# Antibody edits against a bacterial ribonuclease P protein

The surface this antibody Fv covers on the protein component of bacterial ribonuclease P combines a stretch of beta strand, the ends of two helices and the loops that follow them, including the C-terminal tail. All structures and outcomes here are computed, with each verdict coming from a prediction of the interface and none from an experiment.

Target sequence: MKTDGFLSKQHIRHAGEFDAVFKHGKRVSSGCFVLCYLTMERDYPRLGIVVSKRNCALAVNRNRIKRIIREQFRLKQHALHGIDLVVLLKSSTKKIGDQEQAEWLEKLFSQLIVHCSSPSLN

Starting antibody: VH: QVQLVQSGAEVKKPGSSVKVSCKASGYTFTSYYISWVRQAPGQGLEWIGGIHPYTLITNYNAKFQGRVTITVDKSTTTAYMELSSLRSEDTAVYFCARVSIIKNQFYIDVWGQGTTVTVSS VL: DIQMTQSPSSLSASVGDRVTITCKASQSISDYLAWYQQKPGKAPKFLIYAADNLRSGVPDRFSGSGSGTDFTLTISSLQPEDFATYFCQQTYSTPWTFGQGTKLEIK

The predicted pose of the binder on its target:
């Protein structure tokens, strides 16, 4: 059994759950992406993805971005505790190449892990 | 069942070092920050520091910086705290503790049984 | 460092009593406050997070309130198993600091 699976229970599906993360969660952002997260009383993380047609017109590109996000989540889930995580594309990807988008997402997930795994230095 | 089991009591002389172990079981070791807290006889609780087993990022209370080293061994799911240059004031019960994050805030949700360290001439 | 000051230092009470323990922070910590219970010779037990949220499995006779600098822990109807020492802890900034404790004794 793989410890790096992405189970059905780990998907954020309902609008109210997305709204809770947006309203009460913290944010890490860079480039055209925002990671909003809210820590829950749970021992596994969940993921929601918001990639609009307005910010990324072609479905093939939206699906590629979603696939990169899911892979980052799956590989890093053990350092994410019980957060509800929403990854949002906040602006157009037209001027940002595919490799750069993947690098930004990887950096953002690394930043997220630092923010939610250890207390701040005093 | 989540458990943190610590090594046994220690009697030490001033100037020496002590290394306390904390064996974790019943959960994914690399998912939770491990903290160390001490309690001197008849006193309150004092945070020493901690480590995240995944990132290996450590945090130390400045009071102990330079004297304390906190480490983990992922293969044995064990955390260690080593305190050097011991003084009589270091006599205390030392706890390891698992830290949870709830509402984006850090809280100690599971404690080890404690290890009594006595520093005397 | 953020100093946490508890009152009273000790308290005598009977089973069935309503008990209130206070904790004051030396600066605002928003709701970054936890409460722990410790029985003699035992490790502390986590009760309340974010000032007013009960941990799963903690009896509902326990409640917390407060924000900023002033916080309270209330036990609405004291039970025999509640005689212990209670600590508050701030998690707003490192070093994390604890109140000095309130010892709750049977009358």

Numbering runs sequentially along each chain, and antibody residues are marked heavy or light. Each mutant is compared with the parent sequence, meaning the best design so far.

## Heavy N to Q at position 104 and F to Q at position 106

Problem: In CDR-H3, heavy N104 touches target K26 and hydrogen-bonds to T39, while heavy F106 lies against target S117, S118 and P119. What happens when both become glutamine?

Solution: Predicted affinity falls, and the parent sequence stays. The mutant cannot be placed reliably on the target, and the effects of the two edits cannot be separated.

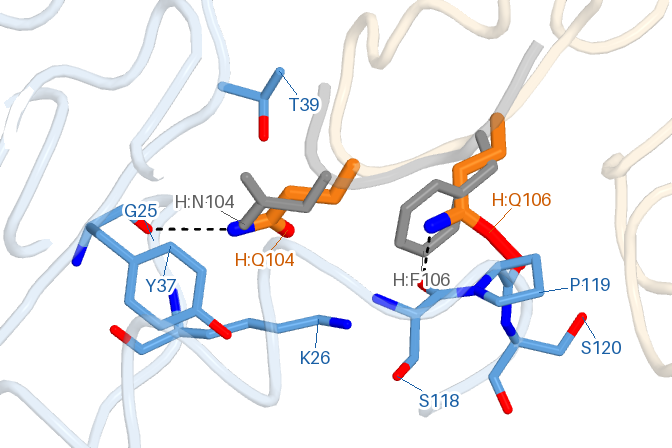
Heavy N to Q at position 104 and F to Q at position 106 near target K26, T39 and P119, with old side chains gray, new ones orange and target residues blue. Each close-up shows one of several predicted models, with close polar atoms joined by dashes; only those that persist from model to model count as bonds in the text.

## Heavy I to M at position 101

Problem: Heavy I101 in CDR-H3 rests against target T39, H81 and C116. How does unbranched methionine compare?

Solution: Predicted affinity rises sharply, and this mutant becomes the parent sequence. Heavy M101 meets target Y37 and C116, and its backbone hydrogen-bonds to H81. Heavy T30 and S31 gain bonds to the target backbone. A flexible hydrophobic chain probably lets the neighbouring loops settle more closely.

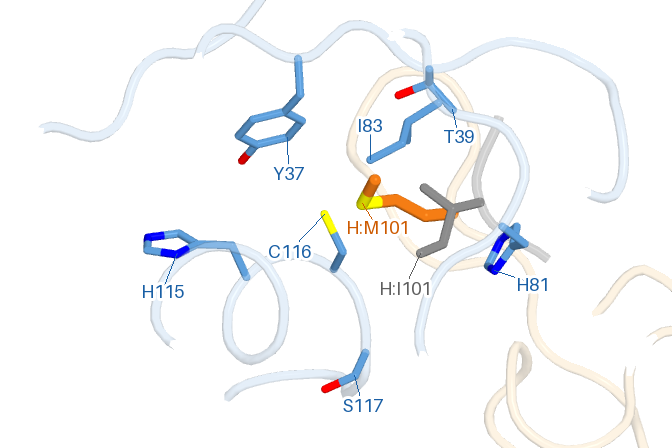
Heavy I to M at position 101, with target Y37, T39, H81 and C116.

## Heavy H to N at position 52

Problem: Heavy H52 in CDR-H2 contacts target A79 and S117 and hydrogen-bonds to the A79 backbone. What does asparagine do here?

Solution: The edit is predicted to be very damaging and is dropped. No dependable structure emerges, but asparagine may be too small to bridge the two helix ends as the ring does.

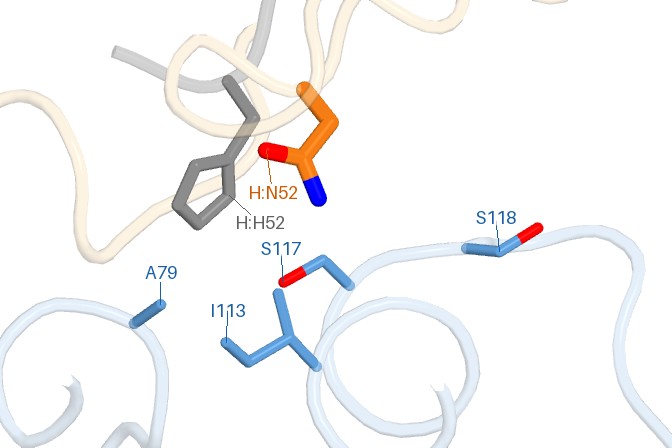
Heavy H to N at position 52, with target A79 and S117.

## Heavy S to L at position 31

Problem: Heavy S31 in CDR-H1 hydrogen-bonds with target H78, L80 and H81. What follows when leucine replaces it?

Solution: The mutant scores about level with the parent sequence, which is retained. Leucine lies against target D43, H78 and L80, and heavy T30 and Y54 also lean on target H78. New packing may offset the lost hydrogen bonds.

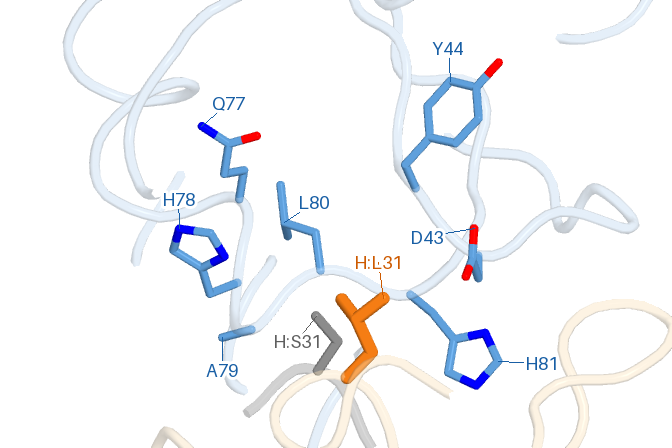
Heavy S to L at position 31, with target D43, H78 and L80.

## Heavy S to H at position 100 and N to T at position 104

Problem: Heavy S100 in CDR-H3 grazes target H81, while heavy N104 touches target K26 and bonds to T39. How do histidine and threonine fare?

Solution: The pair scores below the parent sequence and is discarded. Histidine adds no firm contact. Threonine reaches target Y37 but lacks the side-chain bond to T39, and CDR-H1 loses bonds to target H78 and L80. Either edit could be responsible.

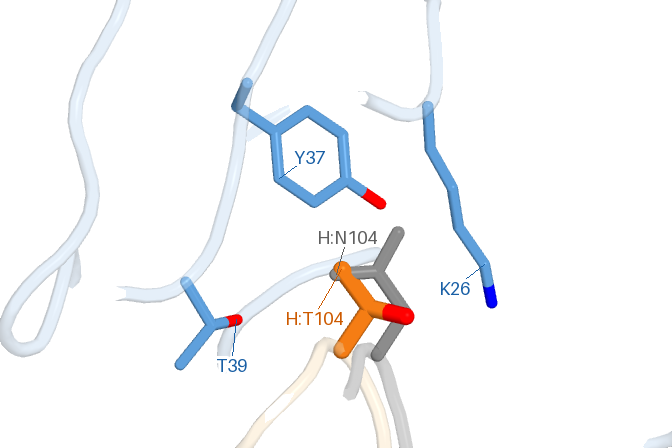
Heavy N to T at position 104, with target K26, Y37 and T39.

## Heavy Y to F at position 27 and N to F at position 59

Problem: Heavy Y27 in CDR-H1 has no lasting target contact, and heavy N59 in CDR-H2 brushes target S118 and P119. What if both become phenylalanine?

Solution: Predicted affinity falls steeply, so neither edit is kept. The modelled placement is uncertain. A ring at heavy position 59 might crowd the target's tail, but that edit is not tested alone.

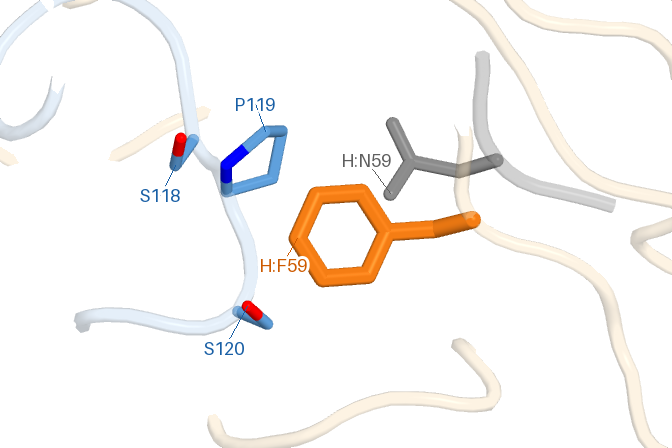
Heavy N to F at position 59, with target S118, P119 and S120.

## Heavy H to I at position 52 and I to Q at position 57

Problem: Heavy H52 spans target A79 and S117, and nearby heavy I57 skims target S118. How does an isoleucine and glutamine pair compare?

Solution: This mutant scores far below the parent sequence and is set aside, with no trustworthy pose. Both replacements of heavy H52 fare badly, suggesting that its ring matters, although the second edit may contribute here.

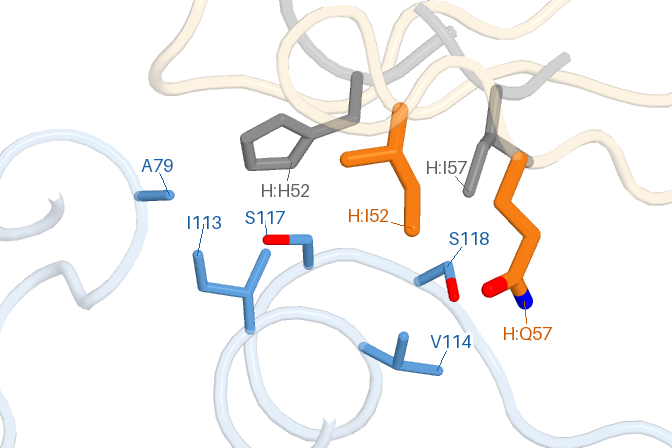
Heavy H to I at position 52 and I to Q at position 57, with target A79, S117 and S118.

## Heavy F to G at position 106

Problem: Heavy F106 lies along target C116 through P119. What does removing its side chain do?

Solution: The edit is predicted to be tolerated, with no clear gain, so phenylalanine stays. Glycine only grazes target P119, but heavy Y54, M101 and I102 gain contacts with target I113, T39 and E41, respectively, which may compensate.

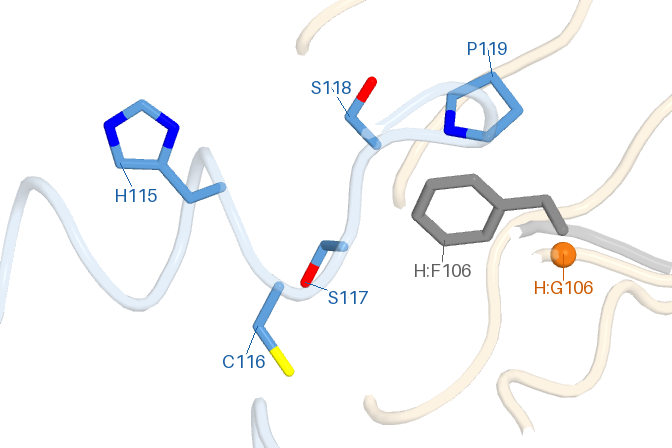
Heavy F to G at position 106, with target C116 through P119.

## Heavy F to Y at position 106

Problem: Tyrosine adds a hydroxyl to that same ring beside target C116 through P119. What is its effect?

Solution: Predicted affinity falls a long way, and the edit is rejected. No reliable pose shows why. Since glycine is tolerated, the cost probably comes from accommodating extra length or a polar group.

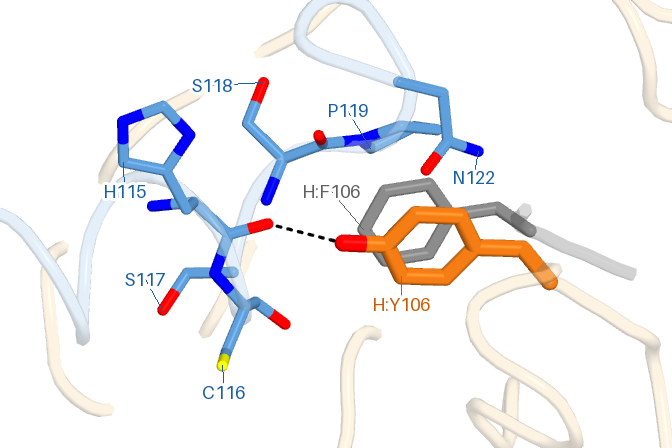
Heavy F to Y at position 106, with target H115 through P119 and N122.

## Heavy T to L at position 30 and F to Q at position 106

Problem: Heavy T30 in CDR-H1 bonds to the target H78 backbone, and heavy F106 covers the start of the tail. How do leucine and glutamine perform?

Solution: Together they are predicted to be severely damaging, and the parent sequence stands. The geometry is unresolved. Losing the threonine hydroxyl or burying a polar amide could each be costly.

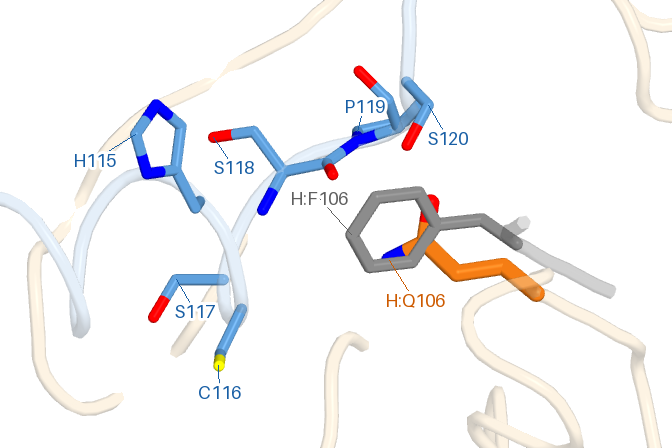
Heavy F to Q at position 106, with target H115 through S120.

## Heavy Y to F at position 33 and S to A at position 100

Problem: Heavy Y33 in CDR-H1 rests on target S118 and P119, and heavy S100 just reaches target H81. What happens when each loses its hydroxyl?

Solution: Predicted affinity rises, and both edits enter the parent sequence. The contacts are unchanged and do not explain the gain. Less polar groups may be easier to bury, but neither edit can be credited alone.

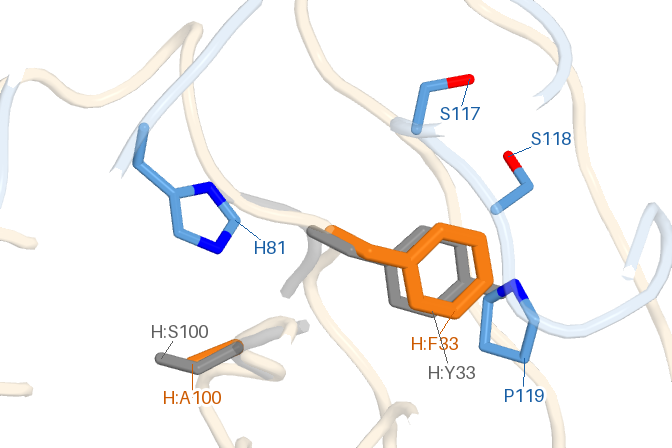
Heavy Y to F at position 33 and S to A at position 100, with target H81, S118 and P119.

## Heavy T to I at position 55

Problem: Heavy T55 in CDR-H2 lightly touches target I113 and S117. How does the larger, nonpolar isoleucine fare?

Solution: It scores far below the parent sequence and is not kept. Isoleucine presses against target V114 and S117, heavy H52 loses its bond to target A79, and heavy N104 gains bonds. A small hydroxyl-bearing residue may better suit the neighbouring target serine.

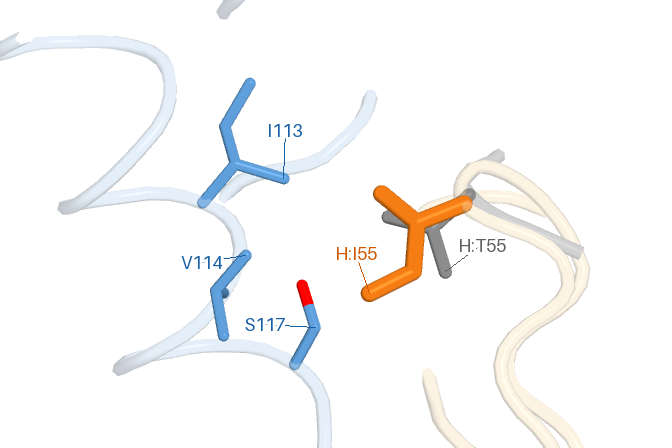
Heavy T to I at position 55, with target I113, V114 and S117.

## Heavy K to L at position 103

Problem: Heavy K103 in CDR-H3 bonds to target T39 through its backbone. What does uncharged leucine change?

Solution: The edit is predicted to be highly advantageous and is carried forward. Heavy L103 pairs backbone to backbone with target T39, heavy Y54 reaches target I113, and heavy T55 bonds to target S117. Heavy H52 again loses its bond to target A79, so that bond appears dispensable. Removing the charge may help the loop align with the target strand.

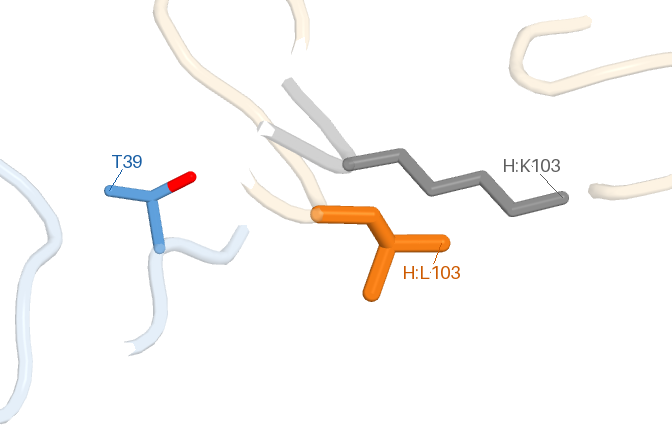
Heavy K to L at position 103, with target T39.

## Heavy A to Q at position 100

Problem: Heavy A100 makes only glancing contact with target H81. What comes of a longer, polar side chain?

Solution: Predicted affinity falls, so alanine remains. Glutamine brushes target M40, E41, R42 and H81 without engaging any firmly. Together with the histidine mutant, this suggests that the position prefers a small residue.

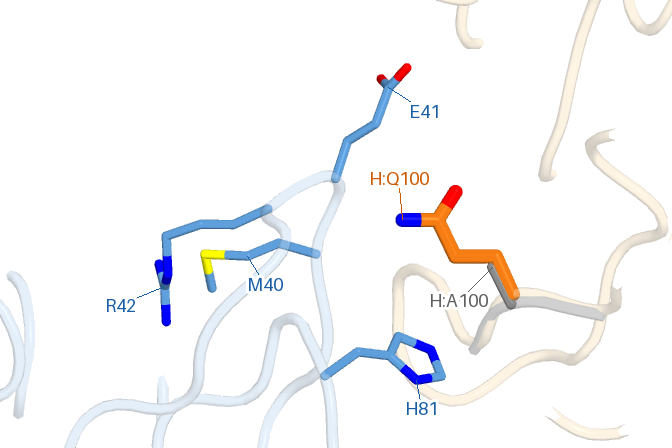
Heavy A to Q at position 100, with target M40, E41, R42 and H81.

## Heavy S to T at position 31

Problem: Heavy S31 hydrogen-bonds with target H78, L80 and H81. What does threonine's extra methyl group do?

Solution: The mutant scores far below the parent sequence, and serine stays. Threonine keeps the bonds to target H78 but loses those to L80 and H81, while heavy T55 loses its bond to target S117. Because leucine is tolerated in an earlier parent sequence, branching next to the backbone is a likelier cause than size.

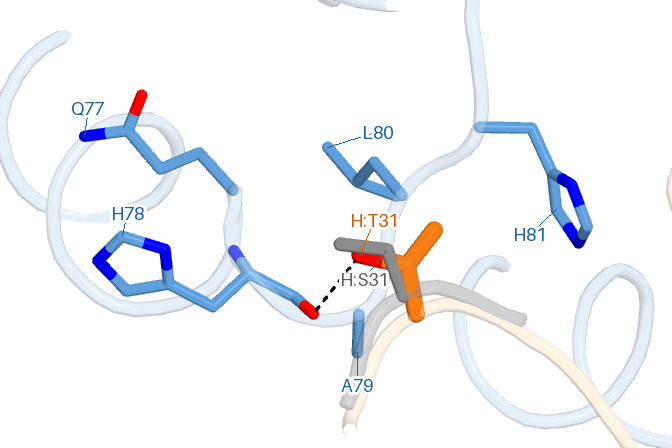
Heavy S to T at position 31, with target H78, L80 and H81.

## What this target wants from a binder

The best design combines four heavy-chain edits: Y to F at position 33, S to A at position 100, I to M at position 101 and K to L at position 103. It scores far above the start, and its interface is modelled with confidence.

Final antibody: VH: QVQLVQSGAEVKKPGSSVKVSCKASGYTFTSYFISWVRQAPGQGLEWIGGIHPYTLITNYNAKFQGRVTITVDKSTTTAYMELSSLRSEDTAVYFCARVAMILNQFYIDVWGQGTTVTVSS VL: DIQMTQSPSSLSASVGDRVTITCKASQSISDYLAWYQQKPGKAPKFLIYAADNLRSGVPDRFSGSGSGTDFTLTISSLQPEDFATYFCQQTYSTPWTFGQGTKLEIK

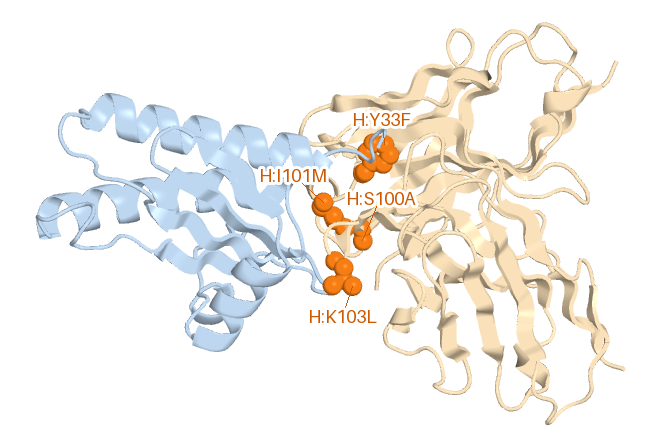
The whole final complex, with the target pale blue, the antibody pale orange and side chains that differ from the start as orange spheres.

The predictions favor a CDR-H3 that hydrogen-bonds along the target strand around T39, with a small residue at heavy position 100, flexible methionine at 101, uncharged leucine at 103 and asparagine at 104. Heavy F33, heavy F106 and light W96 surround target P119 with aromatic rings, although heavy position 106 also tolerates glycine.

At the helix ends, they favor small hydroxyl-bearing residues, with heavy T30 and S31 at target H78 and heavy T55 at target S117, and the heavy H52 ring between the helices. On the heavy chain, they argue against replacing that histidine, and against threonine at 31, isoleucine at 55, bulk at 100 and polar side chains at 106.